Student: The target is a DNA-binding Lrp family transcriptional regulator from Hyphomicrobiales.

Target sequence: MKPVFLQLQCAPGKTYEVADALFEREIVSELYSTSGEYDLLMKIYIEEGQDIGKFINQNILDIPGIVRSLTTLTFTAF

Starting minibinder: SELIIGETYQLTDKNGKQYTGRAEAKFIGDYYSFLAPDPDNPDRVLKFNARVTDDGITIRVVGAYDADSDAPFRPNQ

In silico complex, binder last:
């Protein structure tokens, strides 16, 4: 499995509700509050052979309060 | 109400099973990560994400993973 990182922008006042929903879905490896244009930085692991875009759309982006997301794929851990 | 990183706590999963884990990191909100030995496989270390509940005592598991691979861990229950 390889890590996938997501940066999530949340609607005003919704960041903690989004974080709760992410954790309760039991998919989060790590989840941090961040400064800047995005509100959350999330690390998840997606099994080999899964459609990454479909997984994200079905398990993450349907959460109310997510305005925008940026997905970063990884290839090699140093 | 904040946990102390490096200290050991009792964690409770959704089925009521308890684990003894050391707090390793704090995430957003009342969520923390913990490391605990797997009681059923002593060569395995588990990573738990858990929430400190409103009573300030119960630490409820919201995710369990193999600590080395981050693969999901599901105890037999």
């Amino acid at each position: 499995m390889k890590p996938v990182f997501l940066q999530l922008q949340c609607a005003p006042g919704k960041t903690y509700e989004v974080a709760d929903a992410l954790f309760e879905r039991e998919i989060v490896s790590e989840l941090y509050s961040t400064s800047g244009e995005y509100d959350l930085l999330m690390k998840i692991y997606i099994e080999e052979g899964q459609d990454i875009g479909k997984f994200i759309n079905q398990n993450i982006l349907d959460i109310p309060g997510i305005v925008r997301s940026l997905t970063t794929l990884t290839f090699t851990a140093f | 109400s904040e946990l102390i990183i490096g200290e050991t706590y009792q964690l409770t999963d959704k089925n009521g099973k308890q684990y003894t884990g050391r707090a390793e990191a704090k995430f957003i909100g009342d969520y923390y990560s913990f490391l605990a030995p797997d009681p059923d496989n002593p060569d395995r270390v588990l990573k738990f994400n858990a929430r400190v509940t409103d009573d300030g005592i119960t630490i409820r598991v919201v995710g369990a993973y193999d600590a080395d691979s981050d693969a999901p861990f599901r105890p037999n229950q």

However plausible, the structures and binding effects here are predictions, not measurements.

Is the binder predicted to be weaker or stronger with methionine in place of Phe27 and leucine in place of Lys47?

Tutor: Stronger, so both mutations carry forward. Met27 keeps the ring's contacts with target Phe23, Glu30, Leu31 and Tyr32, while Leu47 rests against target Ser29, where lysine made a hydrogen bond. The binder shifts, and its Tyr31 loses a hydrogen bond to target Asp20. This candidate alone cannot separate the two mutations.

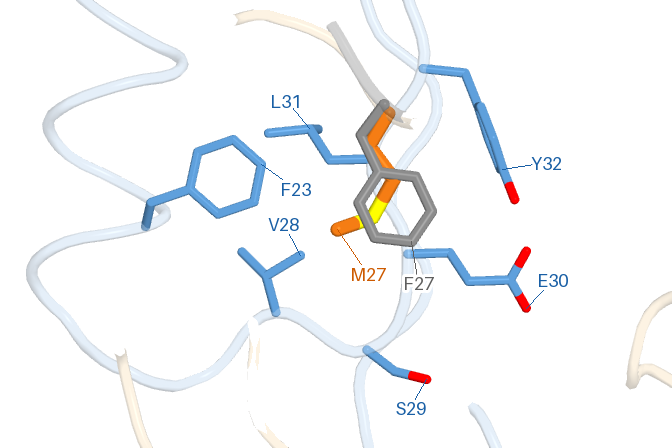
Methionine (orange) in place of Phe27 (gray), with target residues including Phe23, Glu30, Leu31 and Tyr32 in blue. In every panel, a dashed line is a polar contact in that particular model; only those that persist from model to model count as bonds in the text.

Student: Any predicted binding penalty from tyrosine in place of Arg60?

Tutor: None; it's a bonus, and we keep it. Both side chains reach from strand 5 to target Phe23, Glu24 and Glu26, but a ring may suit Phe23 better. Binder Tyr31 also regains its hydrogen bond, and Ile28 picks up target Tyr32.

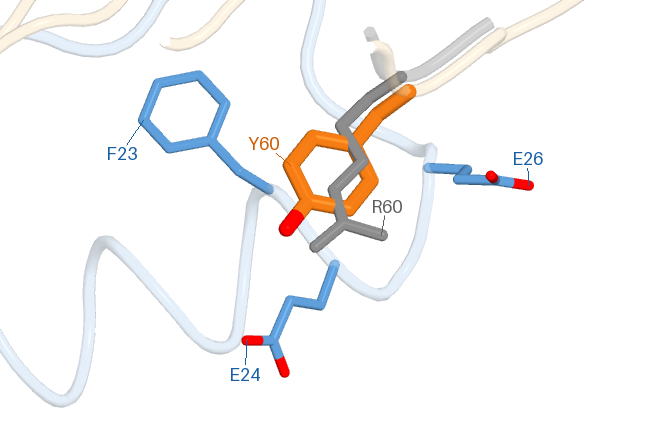
Tyrosine in place of Arg60, beside target Phe23, Glu24 and Glu26.

Student: Where does a candidate with leucine in place of Met27 and threonine in place of Tyr60 land relative to the best design so far?

Tutor: Far below it in the predictions, with no reliable bound arrangement. Both original residues touch target Phe23, and shorter, branched replacements may fit poorly there, though either could be responsible.

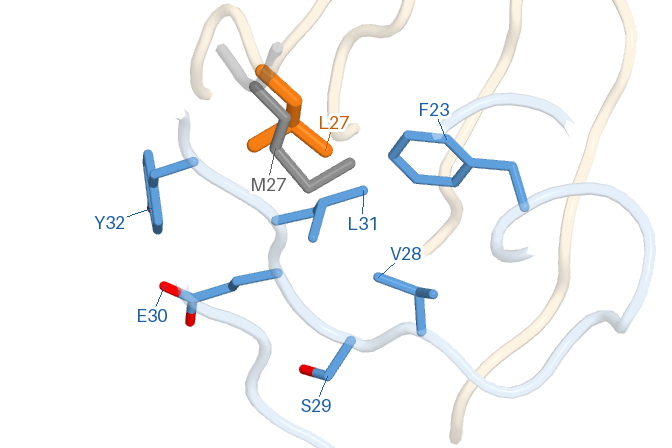
Leucine in place of Met27, near target Phe23, Glu30, Leu31 and Tyr32.

Student: Which way does predicted affinity move with glutamate in place of Asp70?

Tutor: Hardly anywhere, so aspartate stays. This loop residue only grazes target Tyr45, and the longer glutamate finds no lasting partner.

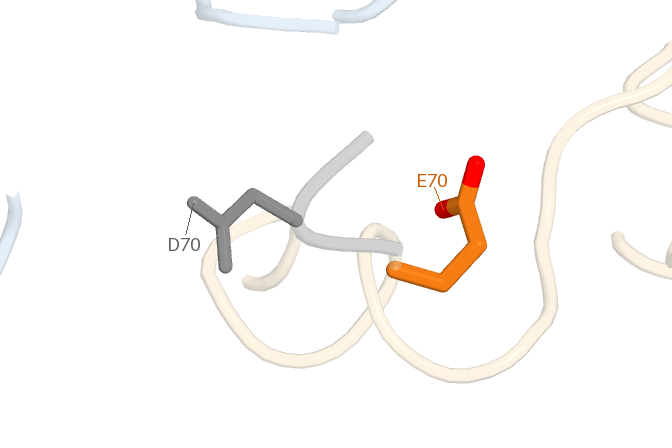
Glutamate in place of Asp70, with the earlier binder overlaid on the new pose.

Student: Does glutamate in place of Tyr31 weaken or strengthen modelled binding?

Tutor: It weakens it greatly, leaving the binder's placement uncertain. On strand 3, Tyr31 lies against target Phe23 and hydrogen-bonds to target Asp20. Glutamate removes the ring and would probably repel that aspartate.

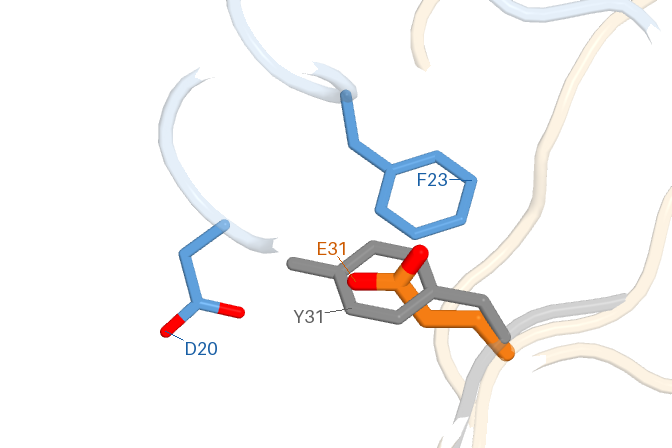
Glutamate in place of Tyr31, overlaid on the earlier pose beside target Asp20 and Phe23.

Student: Would you say leucine in place of Ile28, alanine in place of Val61 and glutamate in place of Pro72 push predicted affinity up or down?

Tutor: Far down, and no convincing complex emerges. Ile28, on strand 2, nestles among target Tyr16, Ala19, Phe23, Leu31, Tyr32 and Ser33, sharing a backbone hydrogen bond with Leu31. Leucine's different branching may spoil that fit. But Val61 brushes target Glu26 and Pro72 engages target Tyr45, so the blame could be shared.

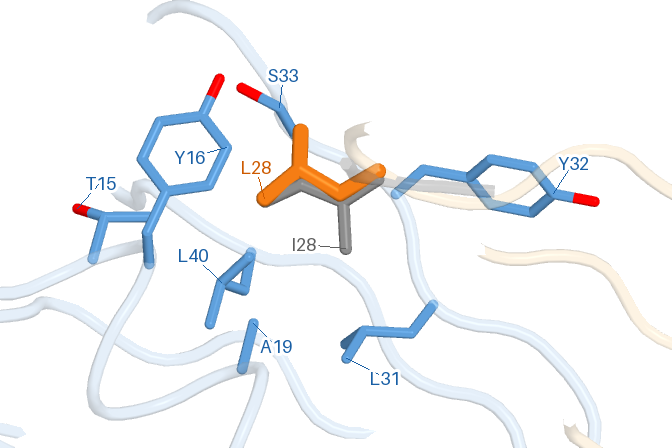
Leucine in place of Ile28, overlaid on the earlier pose near target Tyr16, Ala19 and Leu31.

Student: Is predicted binding weaker or stronger with leucine in place of Arg51?

Tutor: Neither, so arginine remains. From strand 4 it scarcely reaches target Asp20, and leucine makes no consistent contact, so little seems to be at stake.

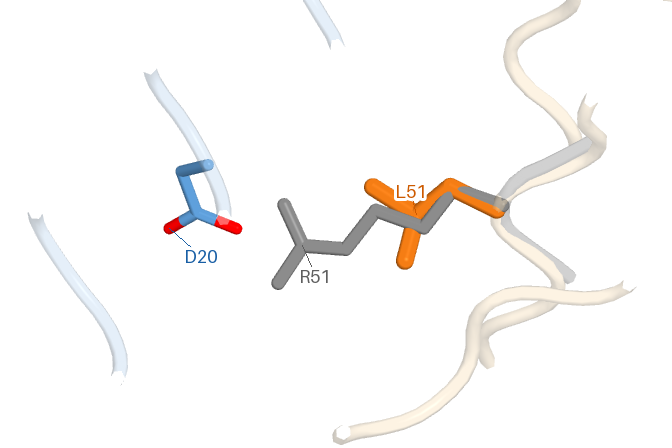
Leucine in place of Arg51, near target Asp20.

Student: Any computed binding penalty from phenylalanine in place of Met27?

Tutor: Yes, a penalty. The restored ring keeps methionine's partners and adds target Ser29, but binder Leu47 loses that serine, and Ile28 trades target Phe23 for Leu40. Flexible methionine may let its neighbours settle better. This reversal isolates Met27's benefit, and it stays.

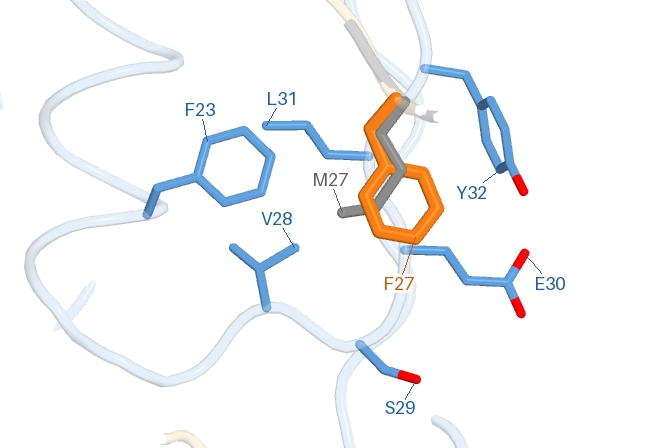
Phenylalanine in place of Met27, near target Phe23, Ser29, Glu30 and Tyr32.

Student: Where do methionine in place of Asn49 and aspartate in place of Ala71 land us against the best design so far?

Tutor: Far below it, by prediction. On strand 4, Asn49 touches target Phe23 and hydrogen-bonds to the backbone of target Val28. Methionine meets target Phe23 and Ser29 but loses the bond, a plausible cause, though not isolated here. Asp71, in a loop, turns a faint contact with target Tyr45 into a hydrogen bond without rescuing the candidate.

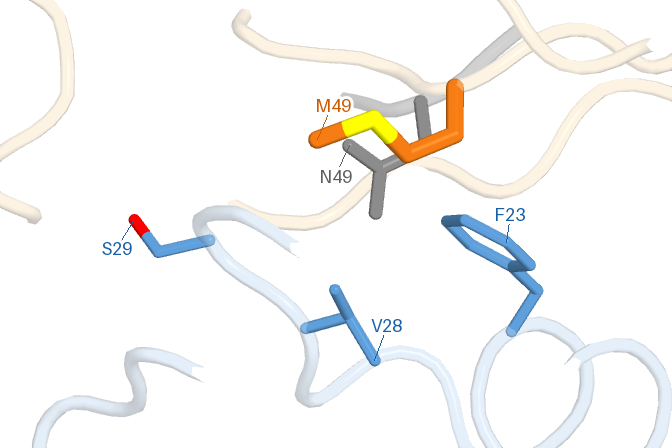
Methionine in place of Asn49, beside target Phe23, Val28 and Ser29.

Student: Which direction does expected affinity take with aspartate in place of Ile28?

Tutor: Sharply downward. Aspartate hydrogen-bonds to target Ser33, but gives up isoleucine's broad packing and the backbone bond to target Leu31. Burying a charge in this largely nonpolar patch is probably costly.

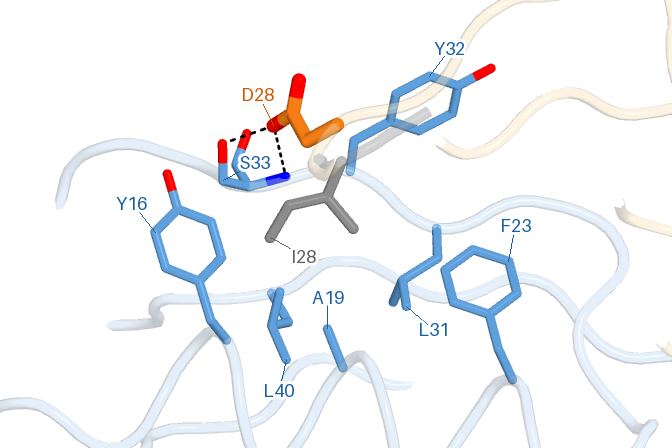
Aspartate in place of Ile28, among target Tyr16, Ala19, Leu31 and Ser33.

Student: Does valine in place of Asn49 weaken or strengthen predicted binding?

Tutor: It weakens it greatly. Valine still touches target Phe23, but its side chain cannot hydrogen-bond to the target's Val28 backbone. Binder Ile28, Val62 and Tyr65 also lose contacts, suggesting that asparagine helps align the wider interface.

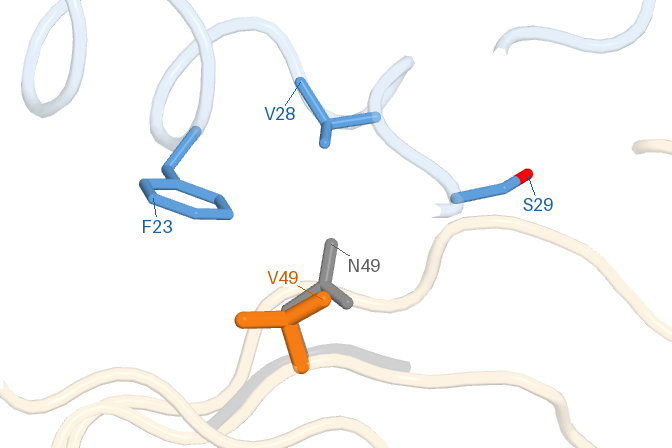
Valine in place of Asn49, beside target Phe23, Val28 and Ser29.

Student: What's your view on proline in place of Val61, phenylalanine in place of Tyr65 and serine in place of Gln77: computed affinity up or down?

Tutor: Up, and all three carry forward. On strand 5, Pro61 sits against target Glu26, which valine only skimmed, although Tyr60 loses that contact. Phe65 keeps target Met1 and adds Tyr45, good company for a nonpolar ring. Position 77 has no stable contact before or after. Better packing may explain the gain, but no single mutation can claim it.

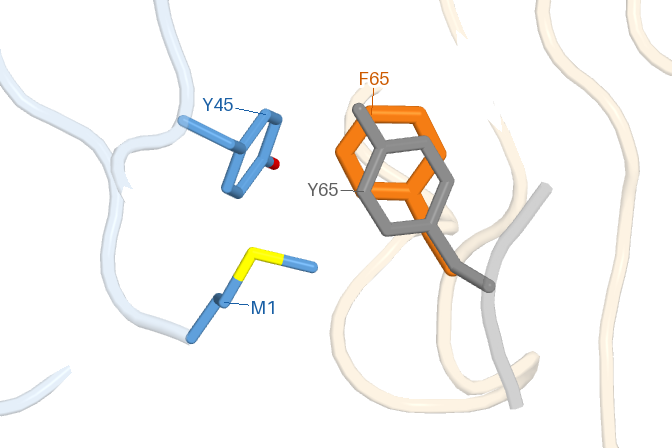
Phenylalanine in place of Tyr65, beside target Met1 and Tyr45.

Student: Weaker or stronger in the predictions: the binder with arginine in place of Pro72?

Tutor: Neither, so proline stays. In this design it only brushes target Ser29, Lys43 and Tyr45. Arginine makes a hydrogen bond to target Ser29 and a salt bridge to Glu30, but approaching the positive Lys43 may cancel the benefit.

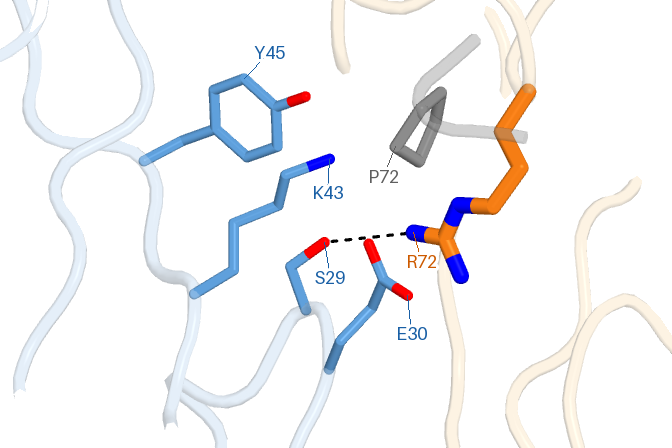
Arginine in place of Pro72, near target Ser29, Glu30, Lys43 and Tyr45.

Student: Any expected binding penalty from histidine in place of Asn49?

Tutor: Yes, a large one, with no trustworthy bound structure. Histidine can donate a hydrogen bond, but its bulkier ring probably cannot reproduce asparagine's fit between target Phe23 and the Val28 backbone.

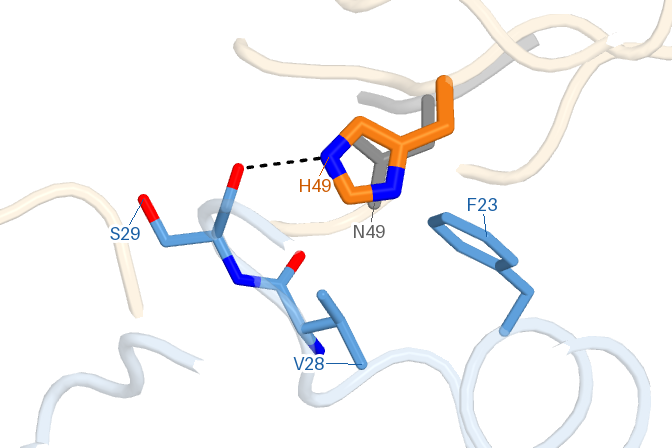
Histidine in place of Asn49, overlaid on the earlier pose beside target Phe23, Val28 and Ser29.

Student: Where is the candidate with histidine in place of Arg74 predicted to land relative to the best design so far?

Tutor: Above it, so we keep histidine. Neither residue holds a contact with the target from this loop, so direct contacts don't explain the gain. Binder Asp70 acquires a salt bridge to target Lys2, which suggests an indirect effect.

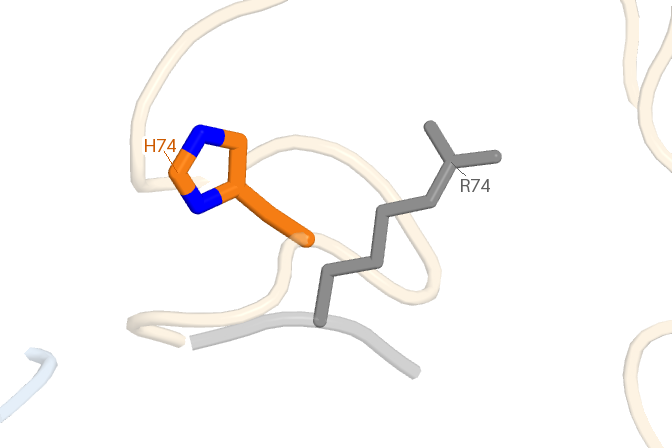
Histidine in place of Arg74, with no target residue close enough to show.

Student: Which way does modelled affinity move with serine in place of Phe73?

Tutor: Downward. The loop's phenylalanine leans on target Glu30, while the small serine has no regular partner. The Asp70 salt bridge goes too, as does a hydrogen bond from binder Ser33 to the target's Ser29 backbone, so the ring may brace this region.

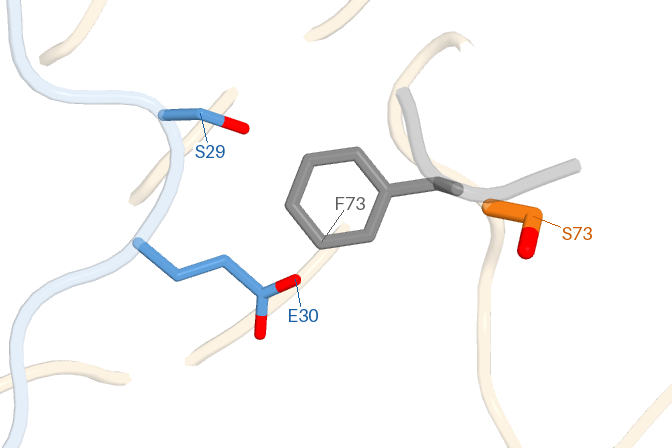
Serine in place of Phe73, near target Ser29 and Glu30.

Student: Do isoleucine in place of Leu47 and alanine in place of Ser77 weaken or strengthen predicted binding?

Tutor: They weaken it. On strand 4, residue 47 switches from target Ser29 to Tyr45, while binder Pro72 loses that tyrosine and Asp70 loses its salt bridge. Position 77 remains unengaged, making isoleucine the likelier, though unproven, cause.

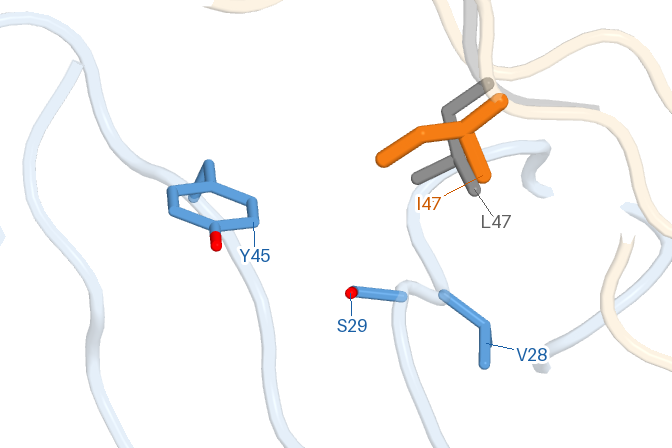
Isoleucine in place of Leu47, near target Val28, Ser29 and Tyr45.

Student: In your opinion, does tyrosine in place of Phe73 push expected affinity up or down?

Tutor: Down. The ring leaves target Glu30 for target Pro3 and Ala77, and the same salt bridge and hydrogen bond disappear as with serine. The added hydroxyl may not fit where phenylalanine sits.

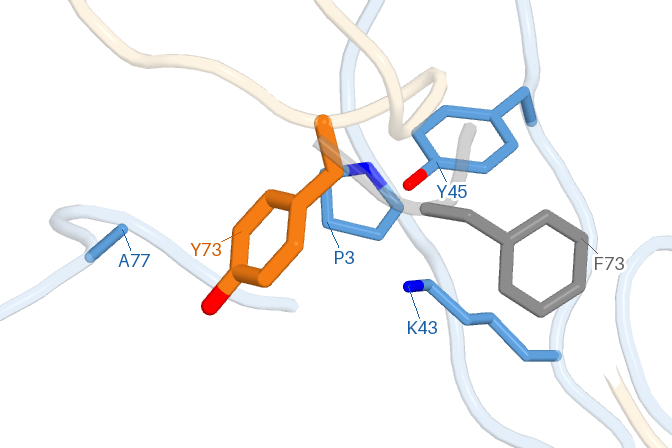
Tyrosine in place of Phe73, with the earlier binder overlaid, near target Pro3, Lys43, Tyr45 and Ala77.

Student: Which design is best overall?

Tutor: The one carrying Met27, Leu47, Tyr60, Pro61, Phe65, His74 and Ser77. It is predicted to be far better than the start, with a confidently modelled interface.

Its sequence: SELIIGETYQLTDKNGKQYTGRAEAKMIGDYYSFLAPDPDNPDRVLLFNARVTDDGITIYPVGAFDADSDAPFHPNS

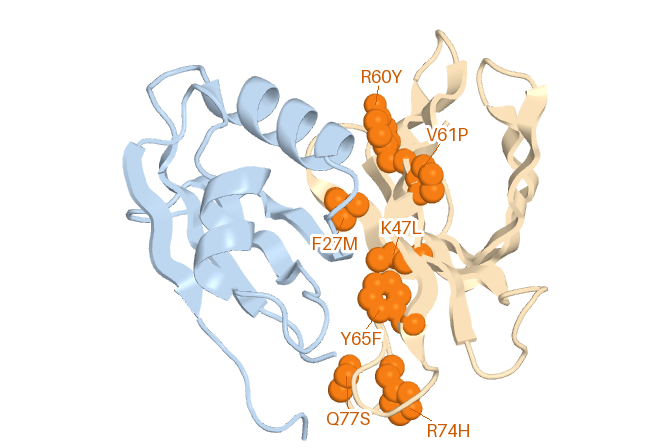
The final complex, with the target pale blue, the binder pale orange and the mutated side chains as orange spheres.

Student: What does this target want from a binder?

Tutor: The predictions favor nonpolar packing around target Phe23 and Leu31, from flexible methionine at binder position 27, isoleucine at 28 and tyrosine at 60. They also favor precise hydrogen bonds: Tyr31 to target Asp20, Asn49 to the target's Val28 backbone, and Ile28's backbone to that of target Leu31. Around these, Phe73 is preferred, while Leu47, Pro61 and Phe65 have support only from combined mutations. His74 seems to help indirectly.

They argue against acidic residues at 28 or 31, nonpolar or bulkier replacements for Asn49, and serine or tyrosine at 73. Nor does an extra salt bridge guarantee a gain, particularly beside a like charge.